# Minibinder mutations against a Clostridium ribonuclease regulator domain protein

The target is the regulator of ribonuclease activity B domain-containing protein from Clostridium.

Target sequence: MFKSINYKFKANIEKRERERLYLDTIKALKNAGSDLSKPHHIEHHFAVMHNCNITKMAESLKNEGYEVSEVYEETKEHGEKYYYFDGCKYCLVEPNIIFAESKRMTEIAAAFNEVYDGWGTKVE

Starting binder sequence: MEREVSTADFRLAIVATIERPDDPDDPDAPDGLVLVLRVVVFDPDRGMASPGAYLEFPLGDYPDAEEVAEAVEEAIEEALEDAERRARRRR

Predicted complex (target, then binder):
């Protein structure tokens, strides 16, 4: 006989929770064989709903030293268009650097009412 | 009970803890214990690691082992599905 289990997924992750998850990610990178003494190519992911914000956000990212990827467009089933691109930079995968970078990316997206969708990097 | 979640496309590194919320002033804080899963996603096709998910499951004051195991298994399945959806949108 199964017991009913209630689940709550956090739609909005708090700062403390995000930092814990990021520390786990850095540890997982090291465990996977990354040399954390070396800079890594960090990809910051953005999801944009308003076409007019693409160029503005790309300029903001470039002004802060990030490379901006090609924009990928997705059309949803009701015709809504979403635009995805990355802001990329080489940096050390150190907690304080990643926390500051993530905070800044969140601020950039929020200034345009768009979404910062996290980061990733290749195992080095 | 089985705890394996595997696909050919992704691997998950999971940190699971059972915690008591430390903010009694938060009206949305669950009563009792909470299972917290922190999920890191590895995409072997791209060689990428990324933060995946932060999941909370209220357990109450005295969860039994079967209840915890079931919660973990369901959380892993959800995290893998979410990781697959997000990764495919980024490719």
């Amino acid at each position: 006989m199964f017991k009913s289990i209630n689940y709550k997924f956090k739609a909005n992750i708090e700062k403390r929770e995000r930092e814990r998850l990021y520390l786990d990610t850095i540890k997982a990178l090291k465990n996977a064989g990354s040399d954390l003494s070396k800079p890594h190519h960090i990809e910051h992911h953005f999801a944009v709903m308003h076409n007019c914000n693409i160029t503005k956000m790309a300029e903001s990212l470039k002004n802060e030293g990030y490379e901006v990827s090609e924009v990928y467009e997705e059309t949803k089933e009701h015709g809504e268009k979403y635009y995805y691109f990355d802001g990329c930079k080489y940096c050390l995968v150190e907690p304080n650097i990643i926390f500051a970078e993530s905070k800044r990316m969140t601020e950039i997206a929020a200034a345009f009412n768009e979404v910062y969708d996290g980061w990733g990097t290749k195992v080095e | 009970m089985e705890r394996e979640v595997s696909t050919a496309d992704f691997r998950l590194a999971i940190v699971a803890t059972i915690e008591r919320p430390d903010d009694p002033d938060d009206p949305d804080a669950p009563d009792g214990l909470v299972l917290v899963l922190r999920v890191v996603v590895f995409d072997p096709d791209r060689g990428m690691a990324s933060p995946g998910a932060y999941l909370e499951f209220p357990l109450g004051d005295y969860p039994d082992a079967e209840e915890v195991a079931e919660a973990v298994e369901e959380a892993i399945e959800e995290a893998l599905e979410d990781a697959e959806r997000r990764a495919r949108r980024r490719r």

Every structure here, and every gain, loss or tie in binding, was computed rather than measured.

## 1. P51A and Y54M

With P51A and Y54M in strand 4, the mutant was predicted to bind about as well as the reference, initially the starting design. Ala51 lost the proline's packing on target Thr25 and Trp119, but its free backbone NH allowed a hydrogen bond to Trp119. Met54 gave up target Ile13 and a hydrogen bond to Arg20, kept Glu17 and reached Arg18. The pose shifted, and gains may have offset losses.

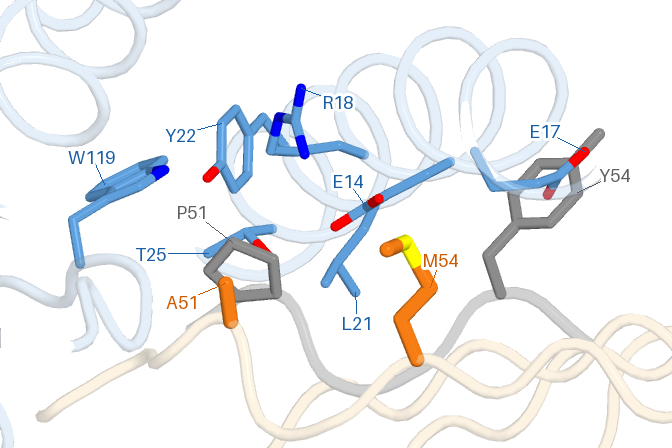
P51A and Y54M near target Glu17, Arg18, Leu21 and Trp119, with old side chains gray, new ones orange and target residues blue. Dashes in these pictures mark polar contacts in a single prediction; only those that persist from model to model count as bonds in the text.

## 2. G32N, V34A and P51A

Combining G32N, V34A and P51A gave worse predicted binding. Ala51 made the same exchange as before, while binder positions 32 (loop) and 34 (strand 3) had no stable target contacts. The binder shifted, and its Arg46 and Met48 left target Glu43. No single mutation could be blamed.

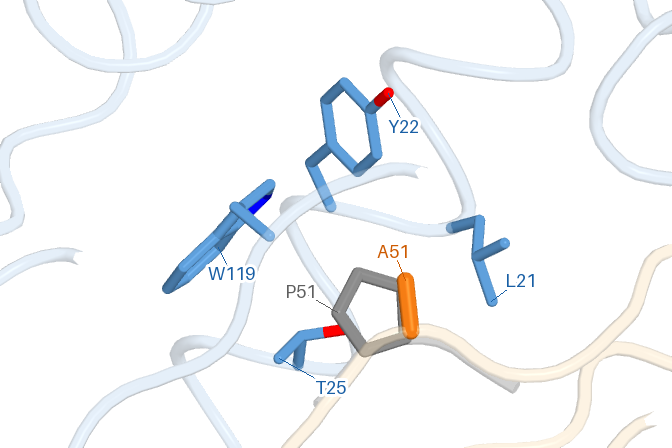
P51A beside target Leu21, Tyr22, Thr25 and Trp119.

## 3. E78F, R86V and R89N

The helix mutations E78F, R86V and R89N left predicted binding essentially unchanged. Phe78 packed on target Phe9, as the glutamate had. Val86 lost a salt bridge and a hydrogen bond to target Asp117, while Asn89 gained a hydrogen bond to target Lys76. Binder Arg86 therefore seemed dispensable in this combination.

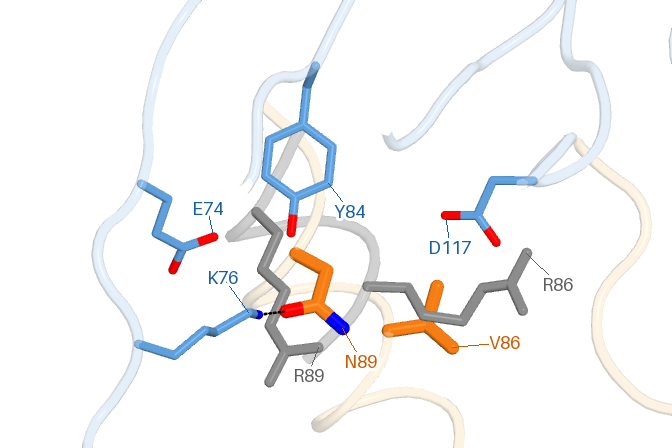
R89N and R86V near target Lys76, Tyr84 and Asp117.

## 4. V39Y, M48W and F57Y

The strand mutant V39Y, M48W and F57Y was predicted to bind far worse. Trp48 retained methionine's packing on target Gly120 to Lys122 and hydrogen-bonded to Glu43, but the pose moved and binder Arg46 lost its salt bridge to that glutamate. Binder positions 39 and 57 had only grazed the target, so their added bulk may instead have strained the binder's fold.

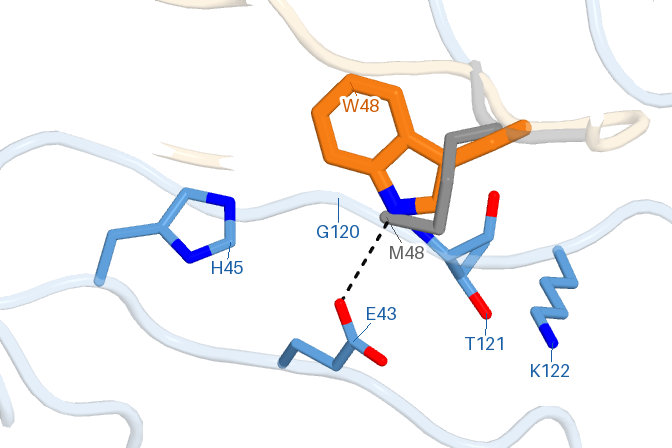
M48W against target Glu43, Gly120, Thr121 and Lys122.

## 5. G52A and Y54H

G52A and Y54H, both in strand 4, made predicted binding much worse. The smaller His54 kept target Glu17 but lost Ile13 and the hydrogen bond to Arg20. Ala52, like the glycine, only brushed target Leu21. Less packing or a less flexible backbone could have been responsible.

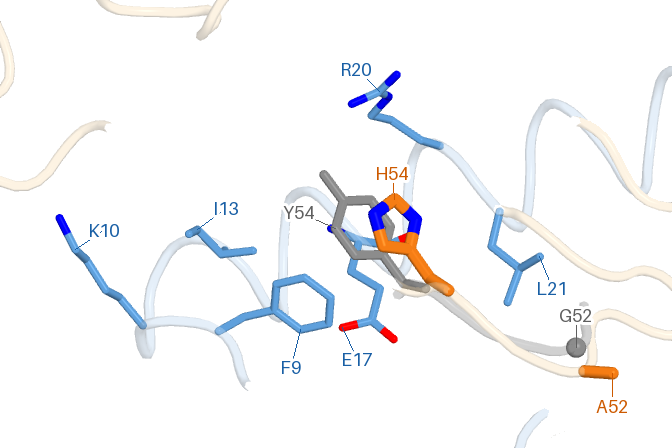
Y54H and G52A near target Ile13, Glu17, Arg20 and Leu21.

## 6. E70Y and R90K

Introducing E70Y and R90K into the helix had little effect on predicted binding. Binder position 70 stayed out of the interface. Lys90 kept the positive charge but lost arginine's packing on target His45 and its salt bridge to Asp117. A new salt bridge from binder Asp82 to target Lys10 may have compensated.

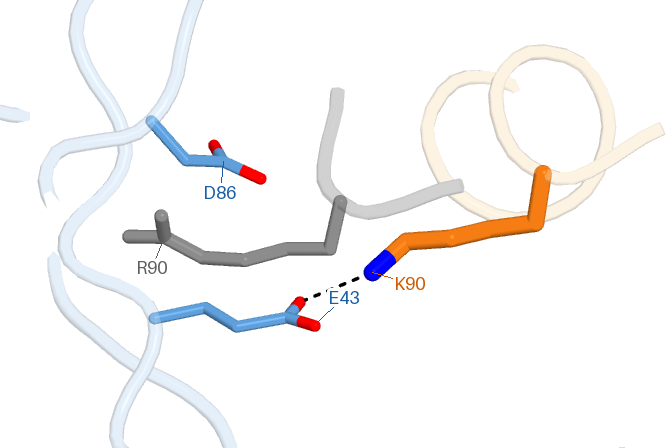
R90K near target Glu43 and Asp86, with the old binder superimposed on the new pose.

## 7. A53L, A71S and E74N

The mutant carrying A53L, A71S and E74N was predicted to bind much like the reference. In strand 4, Leu53 reached target Phe9, whereas alanine had only skimmed Leu21. The helix residues Ser71 and Asn74 made no lasting contacts. The added hydrophobic packing brought no evident net benefit.

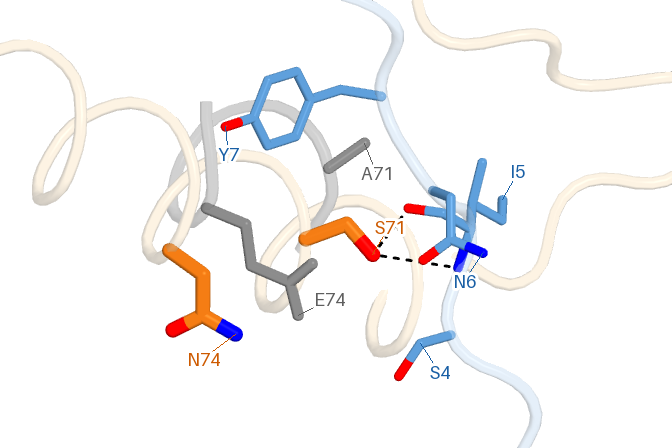
E74N and A71S near target Ile5, Asn6 and Tyr7.

## 8. A49I and P58Y

With A49I and P58Y in strand 4, the mutant was predicted to bind better and became the reference. Ile49 kept alanine's backbone hydrogen bond to target Thr121 and its contact with Leu29, and also reached Ala28 and Val123. A branched hydrophobic side chain plausibly filled this nonpolar patch more fully. Tyr58 packed on target Lys8, where proline had made no stable contact, so either mutation could have helped.

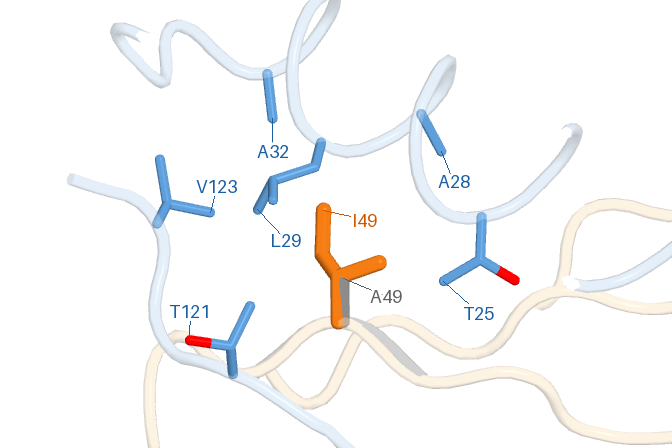
A49I among target Ala28, Leu29, Thr121 and Val123.

## 9. D22S, G32N and E56I

Adding D22S, G32N and E56I led to better predicted binding, and this mutant became the reference. In strand 4, Glu56 had sat unfavorably close to target Glu17. Ile56 removed that repulsion and packed on target Ile13 and the side chains of Glu14 and Glu17. In the loops, Asn32 reached target Ile5, while Ser22 made no stable contact.

The pose shifted, bringing binder Pro21 onto target Phe9 and moving binder Glu19's salt bridge from target Arg20 to Arg16. E56I offered the clearest chemical explanation, but it was not tested alone.

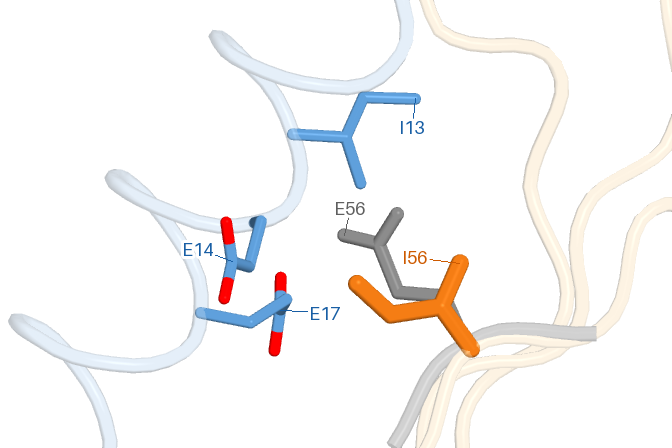
E56I against target Ile13, Glu14 and Glu17, with the old binder superimposed on the new pose.

## 10. T17I, D28S and E81A

Predicted binding was worse after T17I (strand 2), D28S (loop) and E81A (helix). None of these positions held a target contact before or after. Binder Tyr54 lost its hydrogen bond to target Glu14, but the contacts gave no direct explanation.

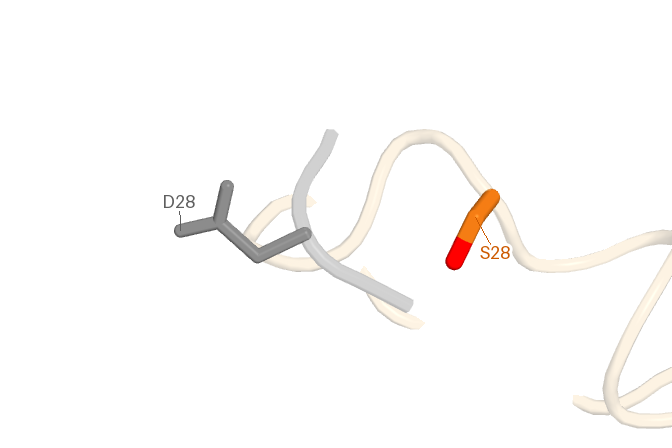
D28S, with the old binder superimposed on the new pose and no target residue near enough to show.

## 11. E19D, V40F and P51S

The strand mutations E19D, V40F and P51S yielded a mutant predicted to bind far worse. Asp19 preserved the salt bridge to target Arg16. Phe40 exchanged target Thr25 for Leu21 and Ala28, and Ser51 replaced packing on Trp119 with hydrogen bonds to its backbone. The contacts did not account for so large a drop, though crowding by phenylalanine or partial burial of serine's hydroxyl was possible.

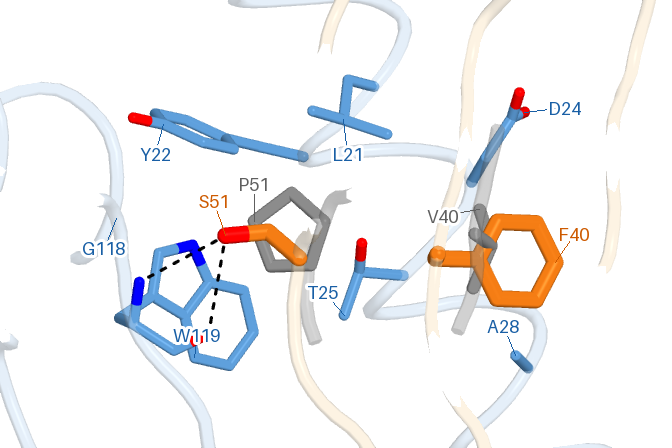
P51S and V40F near target Leu21, Thr25, Ala28 and Trp119.

## 12. L35V and A53P

Pairing L35V with A53P made predicted binding far worse. Val35 in strand 3 stayed off the target, as leucine had. Pro53 touched target Phe2, but the pose shifted and binder Pro21 left target Phe9 and Ile13. Since leucine had been tolerated at position 53, proline's rigid backbone and missing NH may have distorted strand 4.

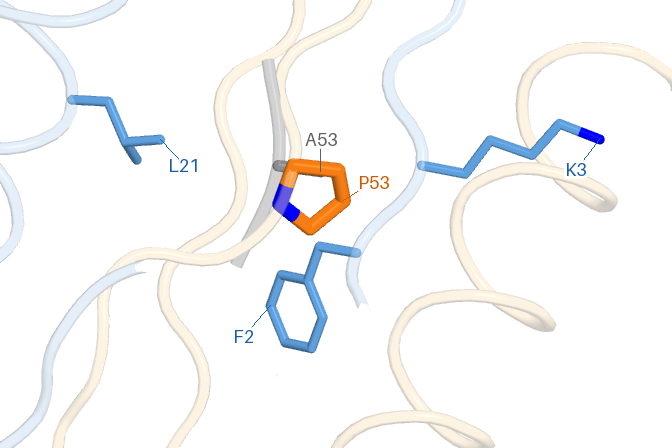
A53P near target Phe2, Lys3 and Leu21.

## 13. V39T and M48T

The V39T and M48T mutant was predicted to bind worse. Thr39 in strand 3, like valine, scarcely met target Leu21. Thr48 in strand 4 kept target Thr121 and Lys122 but lost Gly120, probably because it lacked methionine's reach. The pose also shifted, separating binder Ile56 from target Glu17.

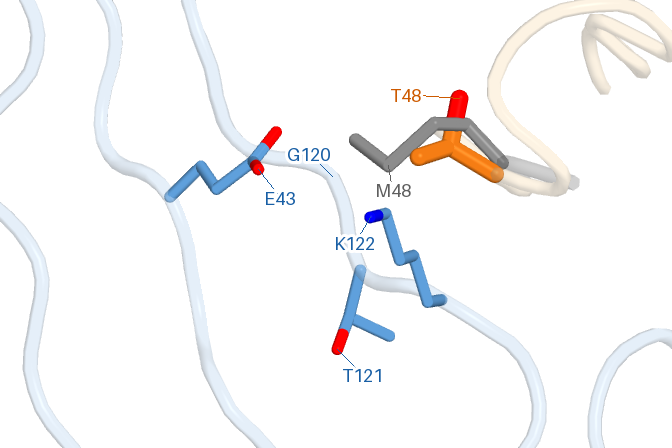
M48T beside target Gly120, Thr121 and Lys122.

## 14. P30L, I56R and R86D

Together, P30L, I56R and R86D worsened predicted binding. Arg56 formed a salt bridge with target Glu17 but lost isoleucine's packing, suggesting that charge pairing there was a poor substitute. Asp86 lost the bonds to target Asp117, though valine had lost them without an overall penalty. Leu30 in the loop made no stable contact, and the pose shifted.

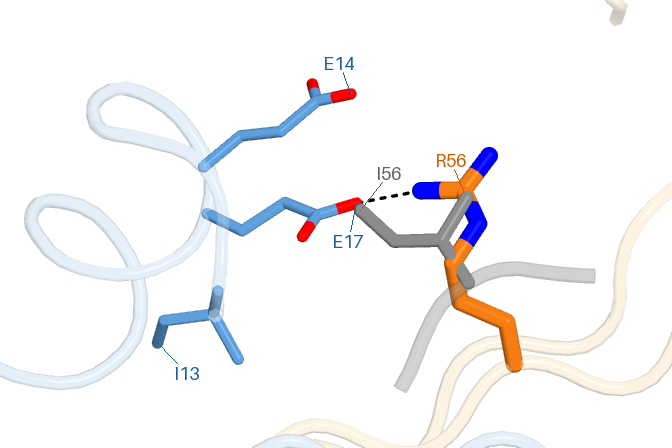
I56R facing target Ile13, Glu14 and Glu17.

## 15. G47N and M48T

With the strand 4 neighbors G47N and M48T, the mutant was predicted to bind worse. Asn47 retained the backbone hydrogen bond to target Val123 and added packing on Lys122 and Val123. Thr48 again lost target Gly120, which strengthened the suspicion against it without isolating it.

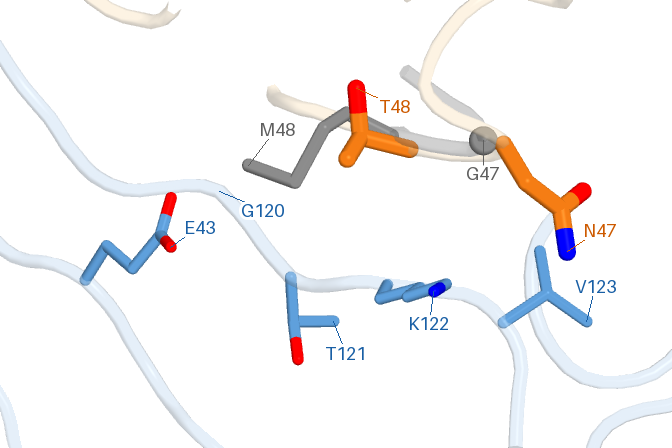
M48T and G47N along target Gly120 to Val123.

## 16. P30F, R38K and R90E

P30F, R38K and R90E produced much worse predicted binding. Arg38 in strand 3 had formed salt bridges with both target Glu17 and Asp24, whereas Lys38 kept only the first. Glu90 lost target His45 and Asp117. Lysine had been tolerated there despite similar losses, so the reversed charge may have mattered. Phe30 stayed clear of the target.

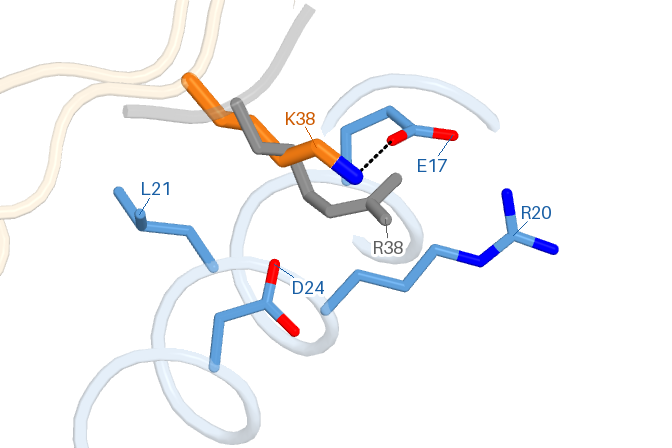
R38K among target Glu17, Arg20, Leu21 and Asp24.

## 17. E19R, G47A and Y54N

A mutant with E19R, G47A and Y54N was predicted to bind far worse. Arg19 paired with target Glu17 but faced the like charges of Arg16 and Arg20. Asn54 hydrogen-bonded to the backbone of target Glu17 but lost tyrosine's contacts with Glu14 and Arg18. Ala47 kept its backbone hydrogen bond, leaving repulsion and reduced packing as the likelier causes.

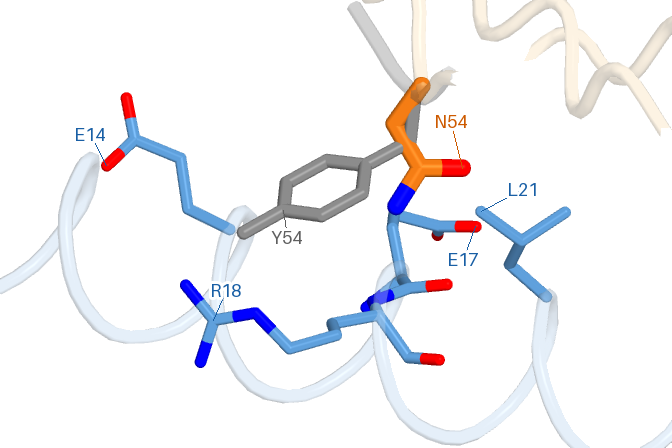
Y54N near target Glu14, Glu17, Arg18 and Leu21.

## 18. M48T and Y54M

M48T combined with Y54M was predicted to bind worse. Thr48 once more lost target Gly120. Met54 matched tyrosine's packing partners but, lacking a hydroxyl, lost the hydrogen bond to target Glu14. Y54M had appeared in a neutral mutant on the starting design, so M48T was the stronger suspect.

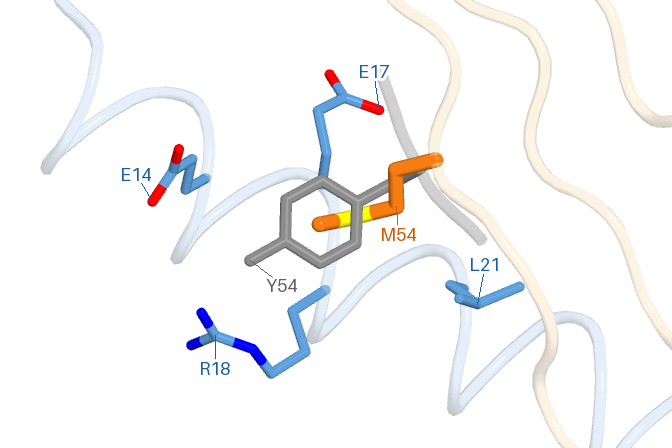
Y54M against target Glu14, Glu17, Arg18 and Leu21.

## 19. P30R and N32L

For the loop mutations P30R and N32L, the prediction was worse binding. Arg30 found no partner, while Leu32 kept target Ile5 and added Phe2. Elsewhere, binder Pro21, Tyr54 and Ile56 each lost a contact with the target helix, which may have outweighed that gain.

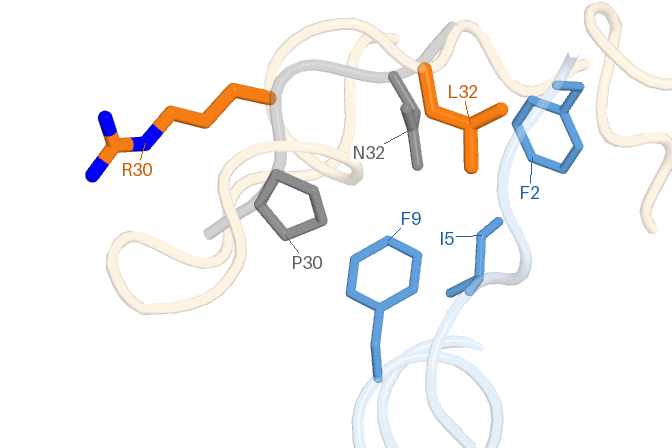
N32L and P30R near target Phe2, Ile5 and Phe9.

## The final design and what the predictions favor

Mutant 9 was the best overall, carrying D22S, G32N, A49I, E56I and P58Y. It was predicted to bind far better than the starting design, with a confidently modelled interface.

Final binder sequence: MEREVSTADFRLAIVATIERPSDPDDPDAPDNLVLVLRVVVFDPDRGMISPGAYLIFYLGDYPDAEEVAEAVEEAIEEALEDAERRARRRR

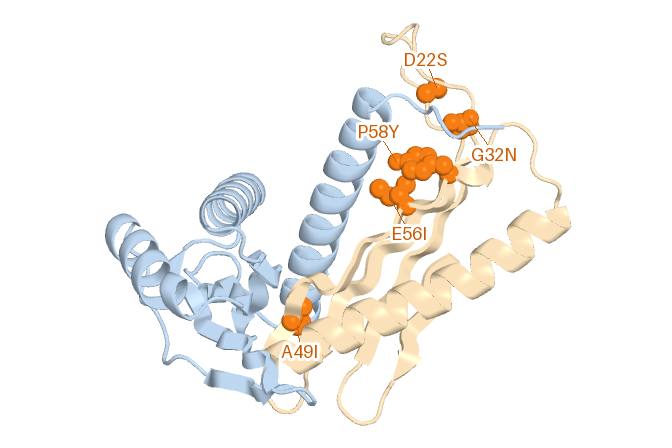
The final complex, with the target pale blue, the binder pale orange and the changed side chains as orange spheres.

The predictions favor a binder whose strand 4 pairs with the target's last strand, through backbone hydrogen bonds from positions 47 and 49 to target Val123 and Thr121. Its side chains should supply close packing: a long, flexible Met48 over target Gly120 to Lys122, a branched Ile49 against Ala28, Leu29 and Val123, and Pro51 by Leu21, Tyr22 and Trp119. Along the target helix from Ile13 to Leu21, they favor a large Tyr54 and a hydrophobic Ile56, with Tyr58 nearby on target Ile5 and Lys10.

The favored charges are an acid at binder position 19, facing target Arg16, and an arginine at 38, spanning target Glu17 and Asp24. The binder's helix arginines near target Asp117 appeared more replaceable, although mutants with acids at 86 or 90 fared worse.

The predictions argue against charge at binder position 56, threonine or tryptophan at 48, proline at 53, smaller polar residues at 54 and arginine at 19. Because every mutant combined several mutations, each of these preferences remains an inference.